# Side-chain swaps in a minibinder against a NifU N-terminal domain protein

The target was the NIF system FeS cluster assembly NifU N-terminal domain-containing protein.

Target sequence: MIDDIYNRRILELAADIPRLGRLATPDASATAHSKLCGSTVTVDLSLDADGVTVADFAHDVKACALGQASSSLMARHVVGATAEELRAVRARMRAMLKENGPAPEGEWADLAVLEPVRDFRARHASTLLTFDAVVDALDQIAARKDSGKGAGSPEAA

Starting binder sequence: NKKEEEEALIMLLMKLLDVAPKEDKKTLEKILKYLKKALENMDSEVADFVVKTFEKIIKKRFKQ

Predicted complex (target, then binder):
Amino acid sequence: MIDDIYNRRILELAADIPRLGRLATPDASATAHSKLCGSTVTVDLSLDADGVTVADFAHDVKACALGQASSSLMARHVVGATAEELRAVRARMRAMLKENGPAPEGEWADLAVLEPVRDFRARHASTLLTFDAVVDALDQIAARKDSGKGAGSPEAA
Amino acid sequence: NKKEEEEALIMLLMKLLDVAPKEDKKTLEKILKYLKKALENMDSEVADFVVKTFEKIIKKRFKQ
Repeated sequence: MIDDIYNRRILELAADIPRLGRLATPDASATAHSKLCGSTVTVDLSLDADGVTVADFAHDVKACALGQASSSLMARHVVGATAEELRAVRARMRAMLKENGPAPEGEWADLAVLEPVRDFRARHASTLLTFDAVVDALDQIAARKDSGKGAGSPEAA
Repeated sequence: NKKEEEEALIMLLMKLLDVAPKEDKKTLEKILKYLKKALENMDSEVADFVVKTFEKIIKKRFKQ
């Protein structure tokens, strides 16, 4: 029961979060906050020239240990991931925690270490903050590209 | 017994992780000092893990 959440891997991840800090000139920044527990995650993202692949990432993580482990896992995989991939990972994580869905697979299979959090509803929000912030930052970039193309939408005005 | 003590140490580290992002360096270093003192007489790999992990937390969050 408690052993499922407190395995050494979770604690090691939370203690050793890569990419803490801020980017000097990110393409977008977003903050996700849980008023329930007071946790906050701010992410900085830059995309590479293809406009869809993450080229750089930094974050400021003030979350519980599970949210810290979640942010640690994000930081270990996010560079090189596409925006579509990150949106899918967020959806898979929400389903795993809230709908008893399967754990992520492939490149993101390490996130399965968080599967026991499904039984601890009070921790769901903190665990998801990093994914929410990343998708928010991606949404900001996508909205900016649409605004920059406002006169030239794919459907022609 | 030893297993129960080690489980308590892991729970302690979990609580320390919860507070670390919200405290300043001086407070965390004081906690580390007391933790080392409290665990100095334990011959336990788990106690060593807890101390080393908390040291890493402080180092990672205050990179100076």

All structures and binding effects described here were predicted by computation rather than measured.

## Ile57Trp

In the starting design, which served as the first parent, Ile57 on binder helix 3 rested against target Ala15. Replacing it with tryptophan was predicted to impair binding severely. The mutant could not be placed reliably on the target, leaving no contacts to interpret. This particular parent may have had trouble accommodating the much larger ring.

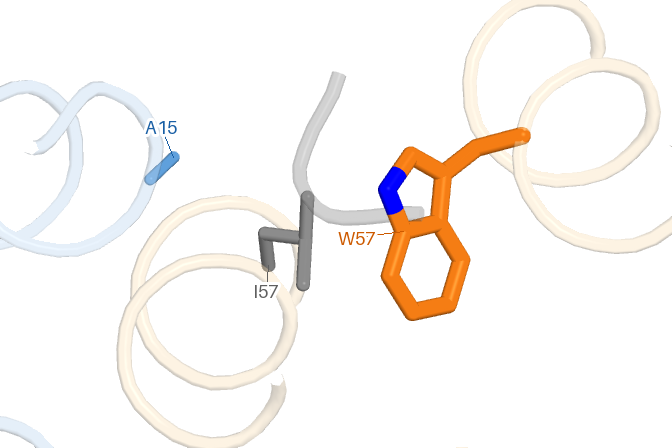
Ile57Trp overlaid on the parent's pose near target Ala15, with the old side chain in gray, the new one in orange and target residues in blue. Throughout, dashed lines are the polar contacts of just the one model drawn; the text goes by what most predictions agree on, which may be fewer bonds.

## Lys22Phe

Lys22, on binder helix 1, only grazed target Cys37. The phenylalanine mutant outperformed the parent in silico by a wide margin and became the new parent.

Phe22 lay against target Lys62. Elsewhere, the backbone of binder Pro21 gained a hydrogen bond to that lysine, and binder Glu45 formed a salt bridge with target Arg8. An aromatic ring can cover the hydrocarbon stretch of a lysine, so it probably suited this spot better than a second positive charge.

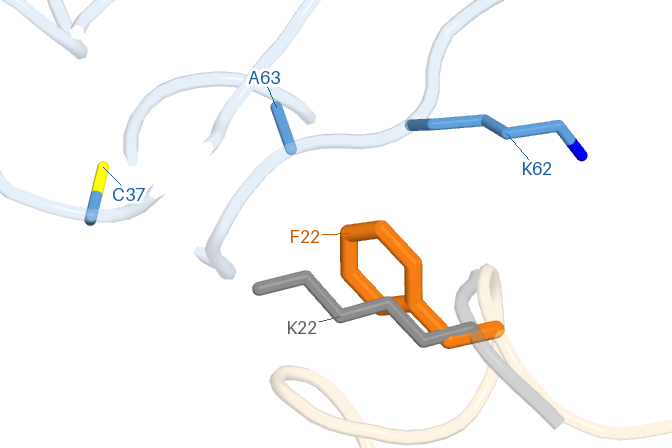
Lys22Phe with target Cys37, Lys62 and Ala63.

## Pro21Glu + Arg61Lys

Besides its backbone hydrogen bond, binder Pro21 on helix 1 made packing contacts with target Lys62 and Gln68. Binder Arg61 on helix 3 hydrogen-bonded to target Gln68 and the backbone of target Val61. Swapping both was computed to be highly unfavorable, and the parent was kept.

No trustworthy bound arrangement emerged. Losing proline's rigid ring or arginine's multiple hydrogen-bond donors could have been responsible, but this mutant could not separate the two.

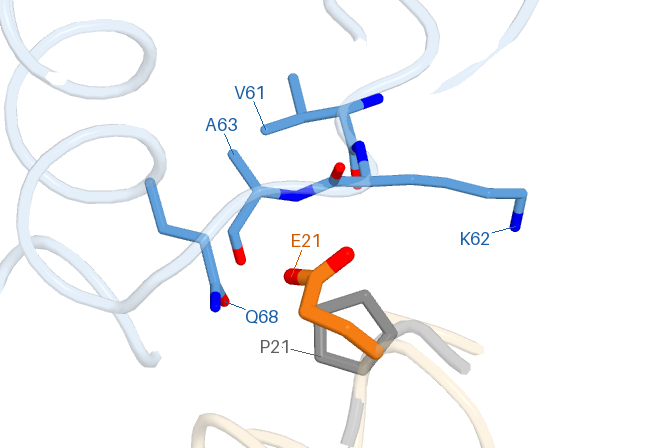
Pro21Glu overlaid on the parent's pose beside target Val61, Lys62, Ala63 and Gln68.

## Glu45Leu

Glu45 on binder helix 3 held the salt bridge to target Arg8. With leucine there, the design was far inferior by the score and was dropped. Leu45 made no lasting contact with the target, which suggested that the position needed a negative charge to engage the arginine.

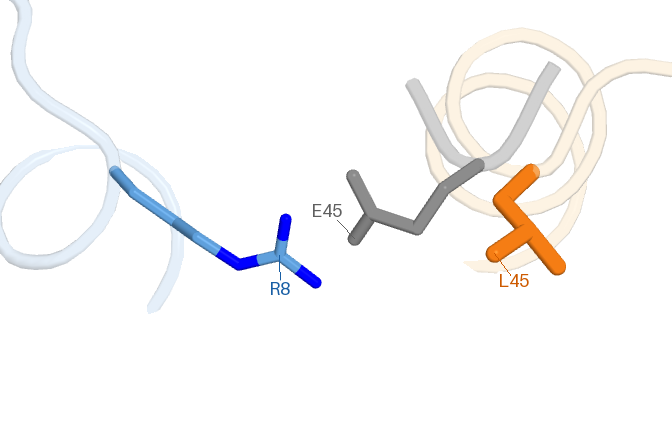
Glu45Leu with target Arg8.

## Leu13Trp + Val46Ser

Leu13 on binder helix 1 sat against target Leu11, while Val46 on binder helix 3 just brushed target Arg8. The pair of swaps was predicted to be very damaging and was not carried forward.

The modelled complex was too uncertain to read. Tryptophan might have crowded target Leu11, or the small, polar serine might have weakened the binder's own packing.

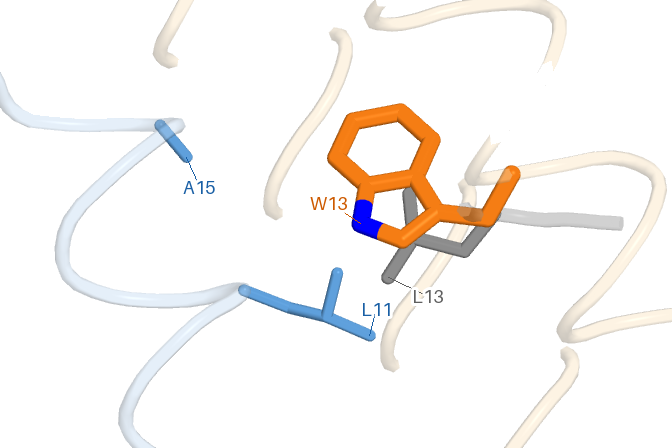
Leu13Trp with target Leu11 and Ala15.

## Lys60Val

On binder helix 3, Lys60 lay against target Asp16 and formed a salt bridge with it. Valine was predicted to improve binding greatly, so the parent now carried Lys22Phe + Lys60Val.

Val60 still touched target Asp16 without the charge pairing, and binder Lys56 gained a contact with target Ala15. Exposed salt bridges often contribute little, and a shorter side chain may have let the helix settle better. The contacts alone did not explain so large a gain.

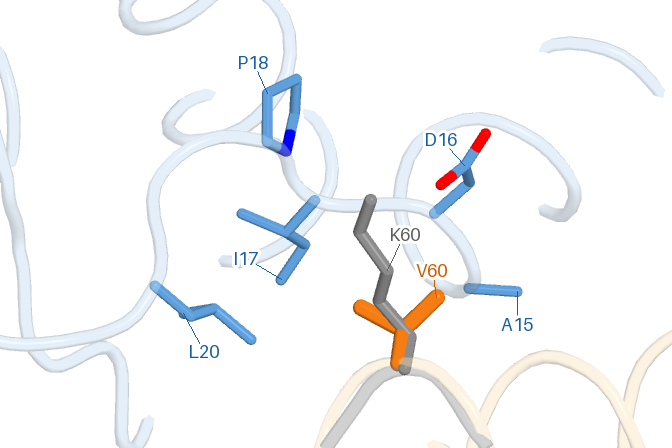
Lys60Val with target Ala15, Asp16, Ile17, Pro18 and Leu20.

## Phe22Tyr

This swap added a hydroxyl to binder Phe22, the ring lying on target Lys62. It was predicted to be tolerated, with no clear gain, and phenylalanine stayed. Tyr22 preserved the packing and added a hydrogen bond to the lysine's backbone. The ring seemed to be what mattered, perhaps because the new bond merely replaced one to water.

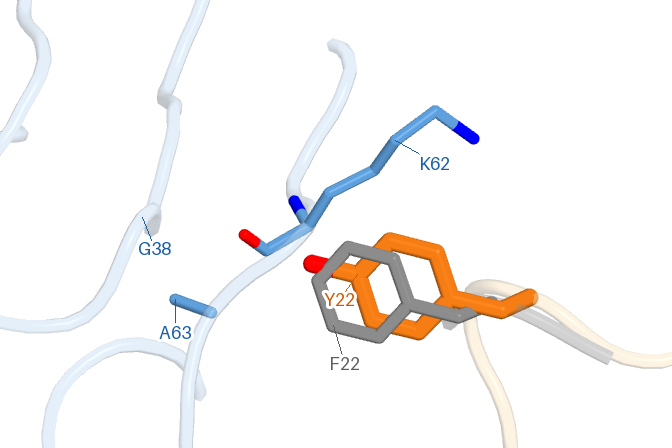
Phe22Tyr with target Gly38, Lys62 and Ala63.

## Glu45Asp

Here binder Glu45, the partner of target Arg8, was shortened by one carbon. The mutant was level with the parent by the score and did not replace it. Asp45 kept the salt bridge, although binder Pro21 lost its backbone hydrogen bond to target Lys62. Taken with the leucine mutant, this implied that charge mattered more than length at position 45.

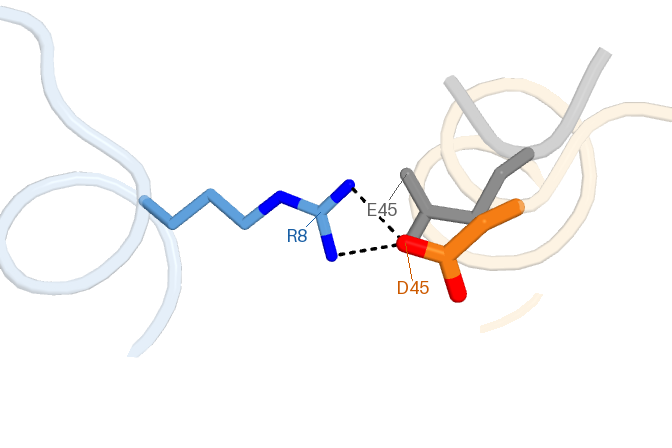
Glu45Asp with target Arg8.

## Leu13Phe

Binder Leu13, in contact with target Leu11, was exchanged for phenylalanine. This mutant underperformed badly in silico, and leucine was retained.

Phe13 had no stable target contact. Binder Met14 picked up target Leu11, and binder Asp18 gained a salt bridge to target Arg123. However, binder Leu17, Glu45 and Val60 lost their respective contacts with target Ala14, Arg8 and Asp16. An aromatic ring here may have shifted the whole interface, which would also fit the earlier mutant containing Trp13.

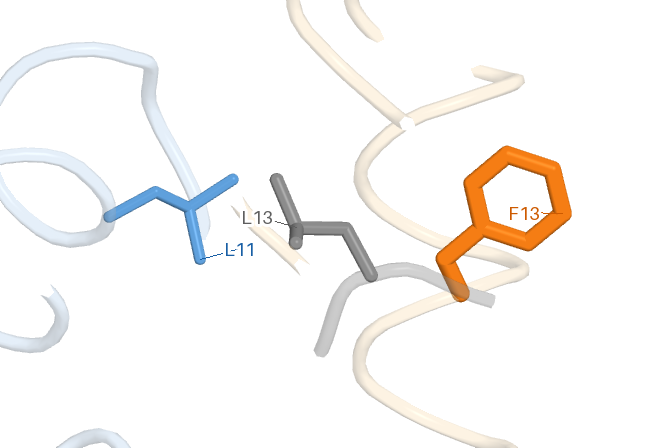
Leu13Phe with target Leu11.

## Asp18Glu + Arg61Lys

Asp18 on binder helix 1 touched target Cys64 and hydrogen-bonded to the backbone of target Ala65. Binder Arg61 bonded to the target's Val61 backbone and Gln68. Together, these charge-preserving swaps were computed to be strongly unfavorable, leaving the parent unchanged.

Glu18 only skimmed target Tyr6, Cys64 and Ala65, and Lys61 scarcely reached target Leu20. Binder Pro21 also came away from target Gln68, as did binder Lys56 from target Ala15. Charge alone apparently could not stand in for the lost hydrogen bonds, though this mutant did not show which swap cost more.

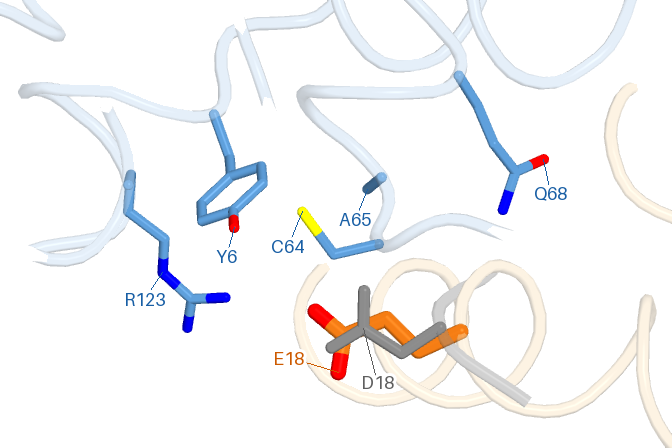
Asp18Glu with target Tyr6, Cys64, Ala65, Gln68 and Arg123.

## Pro21Ser

Binder Pro21 nestled against target Lys62 and Gln68, with its backbone hydrogen-bonded to the lysine. Serine in its place was predicted to impair binding sharply and was not adopted.

Ser21 still touched target Lys62, and it hydrogen-bonded to the target's Ala63 backbone and Gln68, so the contacts offered no clear explanation. Proline's fixed backbone geometry and nonpolar ring may have been worth more than the new polar bonds.

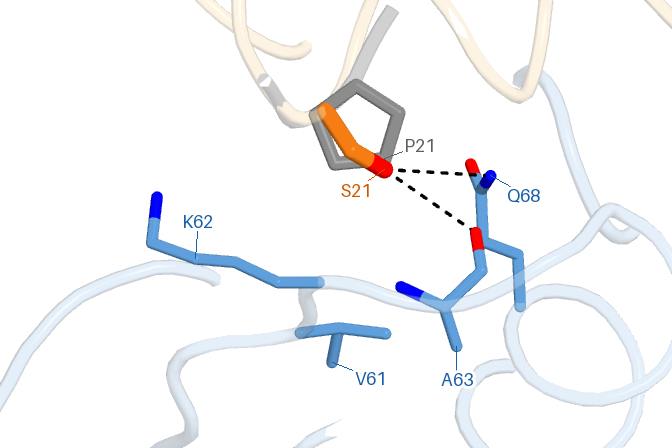
Pro21Ser with target Val61, Lys62, Ala63 and Gln68.

## Lys56Leu + Gln64Met

Lys56 on binder helix 3 contacted target Ala15 and Asp16, while Gln64 in the binder's terminal loop lightly touched target Leu20. The double swap was computed to be roughly neutral, and the parent stood.

Leu56 kept only the contact with target Asp16, Met64 found no steady partner, and binder Val60 lost its contact with that aspartate. Neither original side chain appeared essential, although opposing effects could have cancelled.

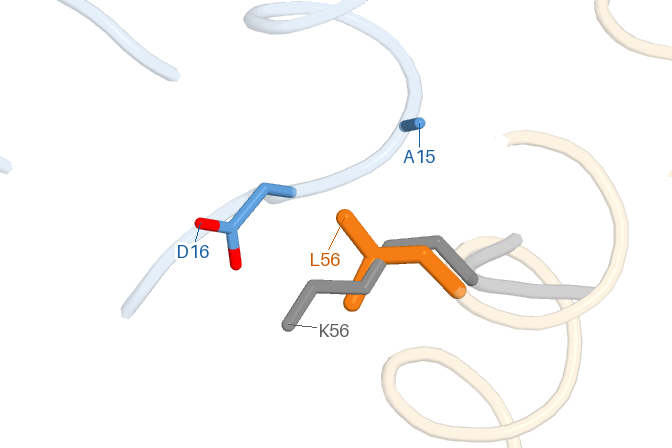
Lys56Leu with target Ala15 and Asp16.

## Thr53Pro

Thr53, within binder helix 3, made only glancing contact with target Leu11 and Ala15. The proline mutant was markedly inferior by the score and was set aside. It gave no dependable placement on the target. Proline lacks the backbone hydrogen-bond donor needed in mid-helix, so it probably distorted the helix carrying binder Phe49, Ile57 and Arg61.

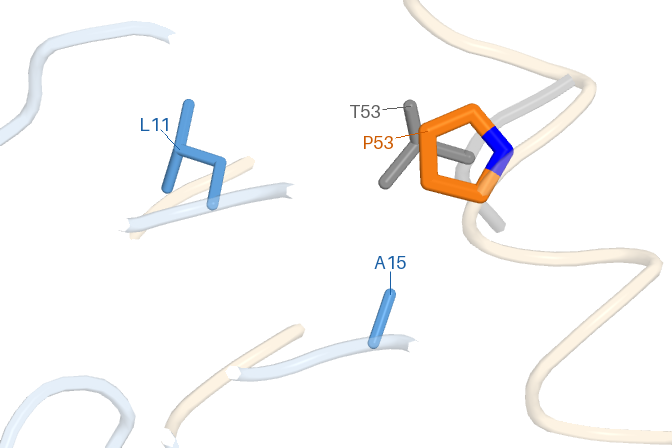
Thr53Pro overlaid on the parent's pose near target Leu11 and Ala15.

## Asp18Glu

Binder Asp18, which met target Cys64 and the Ala65 backbone, was now lengthened on its own. The mutant performed about as well as the parent in silico, and aspartate remained.

Glu18 still touched target Cys64 but lost the backbone hydrogen bond. Binder Leu17 lost contact with target Ala65, and binder Pro21 gave up its bond to target Lys62 and its contact with target Gln68. Because Asp18Glu + Arg61Lys came from the same parent, the comparison pointed to Arg61Lys as the costly swap in that pair, at least alongside Glu18.

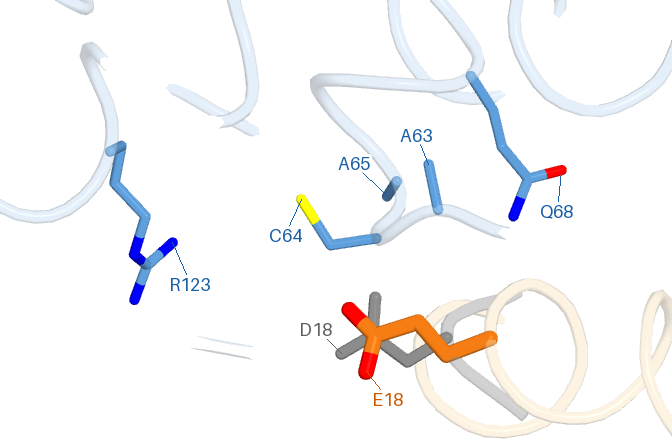
Asp18Glu with target Ala63, Cys64, Ala65, Gln68 and Arg123.

## Ile10Leu + Ile57Trp

Ile10 on binder helix 1 touched target Leu11, and Ile57 on binder helix 3 touched target Ala15. The combination was predicted to be advantageous, and both swaps entered the parent.

Leu10 reached target Tyr6 as well as Leu11, while Trp57 stayed on target Ala15 and hydrogen-bonded to target Gln68. Binder Met11 gained contact with target Tyr6, and binder Met14 with target Ile5 and Leu11. Meanwhile, binder Leu17 lost its packing against target Leu11, Ala14 and Ala65.

Ile57Trp alone had been computed to be very unfavorable in the starting design, so its effect seemed to depend on context. Leu10, the intervening Phe22 and Val60, or some combination may have made room for the ring. Neither new swap could be credited individually.

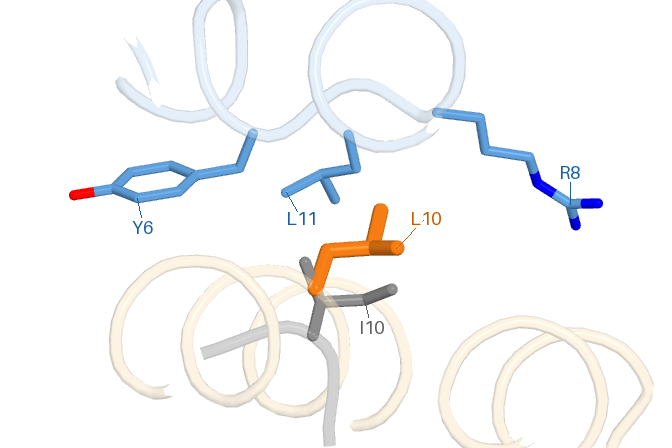
Ile10Leu with target Tyr6, Arg8 and Leu11.

## Met11Ala + Phe22Trp

On binder helix 1, Met11 leaned on target Tyr6 and Phe22 on target Lys62. Shrinking the first and enlarging the second left predicted binding essentially unchanged, so neither swap was kept.

Ala11 still touched target Tyr6, though binder Leu10 no longer did, and Trp22 spread across target Ser39, Lys62 and Ala63. This was consistent with position 22 accepting various aromatic rings, but a gain at one site could have masked a loss at the other.

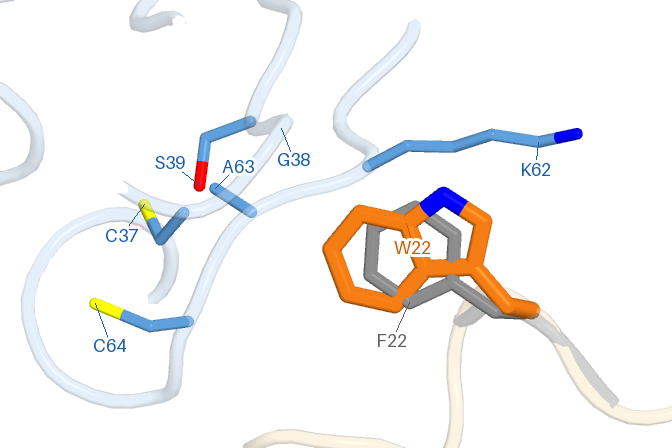
Phe22Trp with target Cys37, Gly38, Ser39, Lys62, Ala63 and Cys64.

## The resulting design

The best design overall carried Ile10Leu + Lys22Phe + Ile57Trp + Lys60Val. It was far superior to the start by the score, and its interface was predicted with confidence.

Final binder sequence: NKKEEEEALLMLLMKLLDVAPFEDKKTLEKILKYLKKALENMDSEVADFVVKTFEKWIKVRFKQ

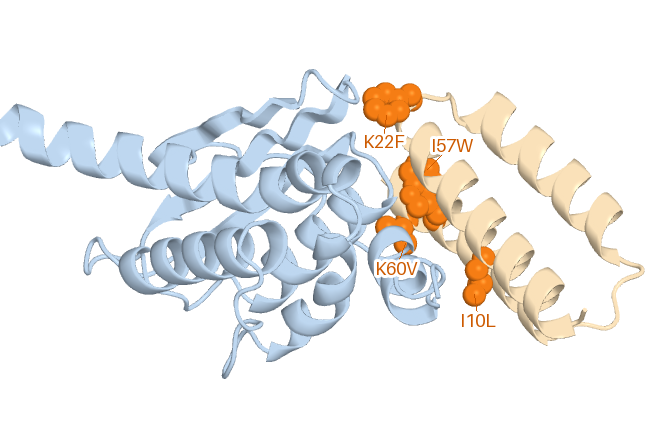
The whole final complex, with the target in pale blue, the binder in pale orange and side chains that differ from the start as orange spheres.

## What this target wanted from a binder

The predictions favored a hydrophobic face on binder helix 1, with Leu10, Met11, Leu13 and Met14 covering the patch formed by target Ile5, Tyr6 and Leu11. Farther along, they favored proline at binder position 21 and an aromatic ring at 22, both against target Lys62. In between, the backbone of binder Leu17 bonded to target Gln68. Binder Asp18 engaged target Cys64, Ala65 and Arg123, with glutamate a tolerated alternative.

On binder helix 3, the preference was for either acidic residue at 45, facing target Arg8, and for arginine at 61, bonding to the target's Val61 backbone and Gln68. Binder Phe49 lay across target Arg8, Leu11 and Glu12, but was never varied. Position 57 supplied a hydrophobic side chain over target Ala15, with tryptophan favorable only alongside the other retained swaps. Valine was preferred to lysine at 60, even though it was binder Lys56 that contacted target Asp16 in the final model.

The predictions argued against aromatic bulk at binder position 13, serine at 21, leucine in place of the acid at 45, proline at 53 and probably lysine at 61. Extra hydrogen bonds or salt bridges did not by themselves ensure better predicted binding.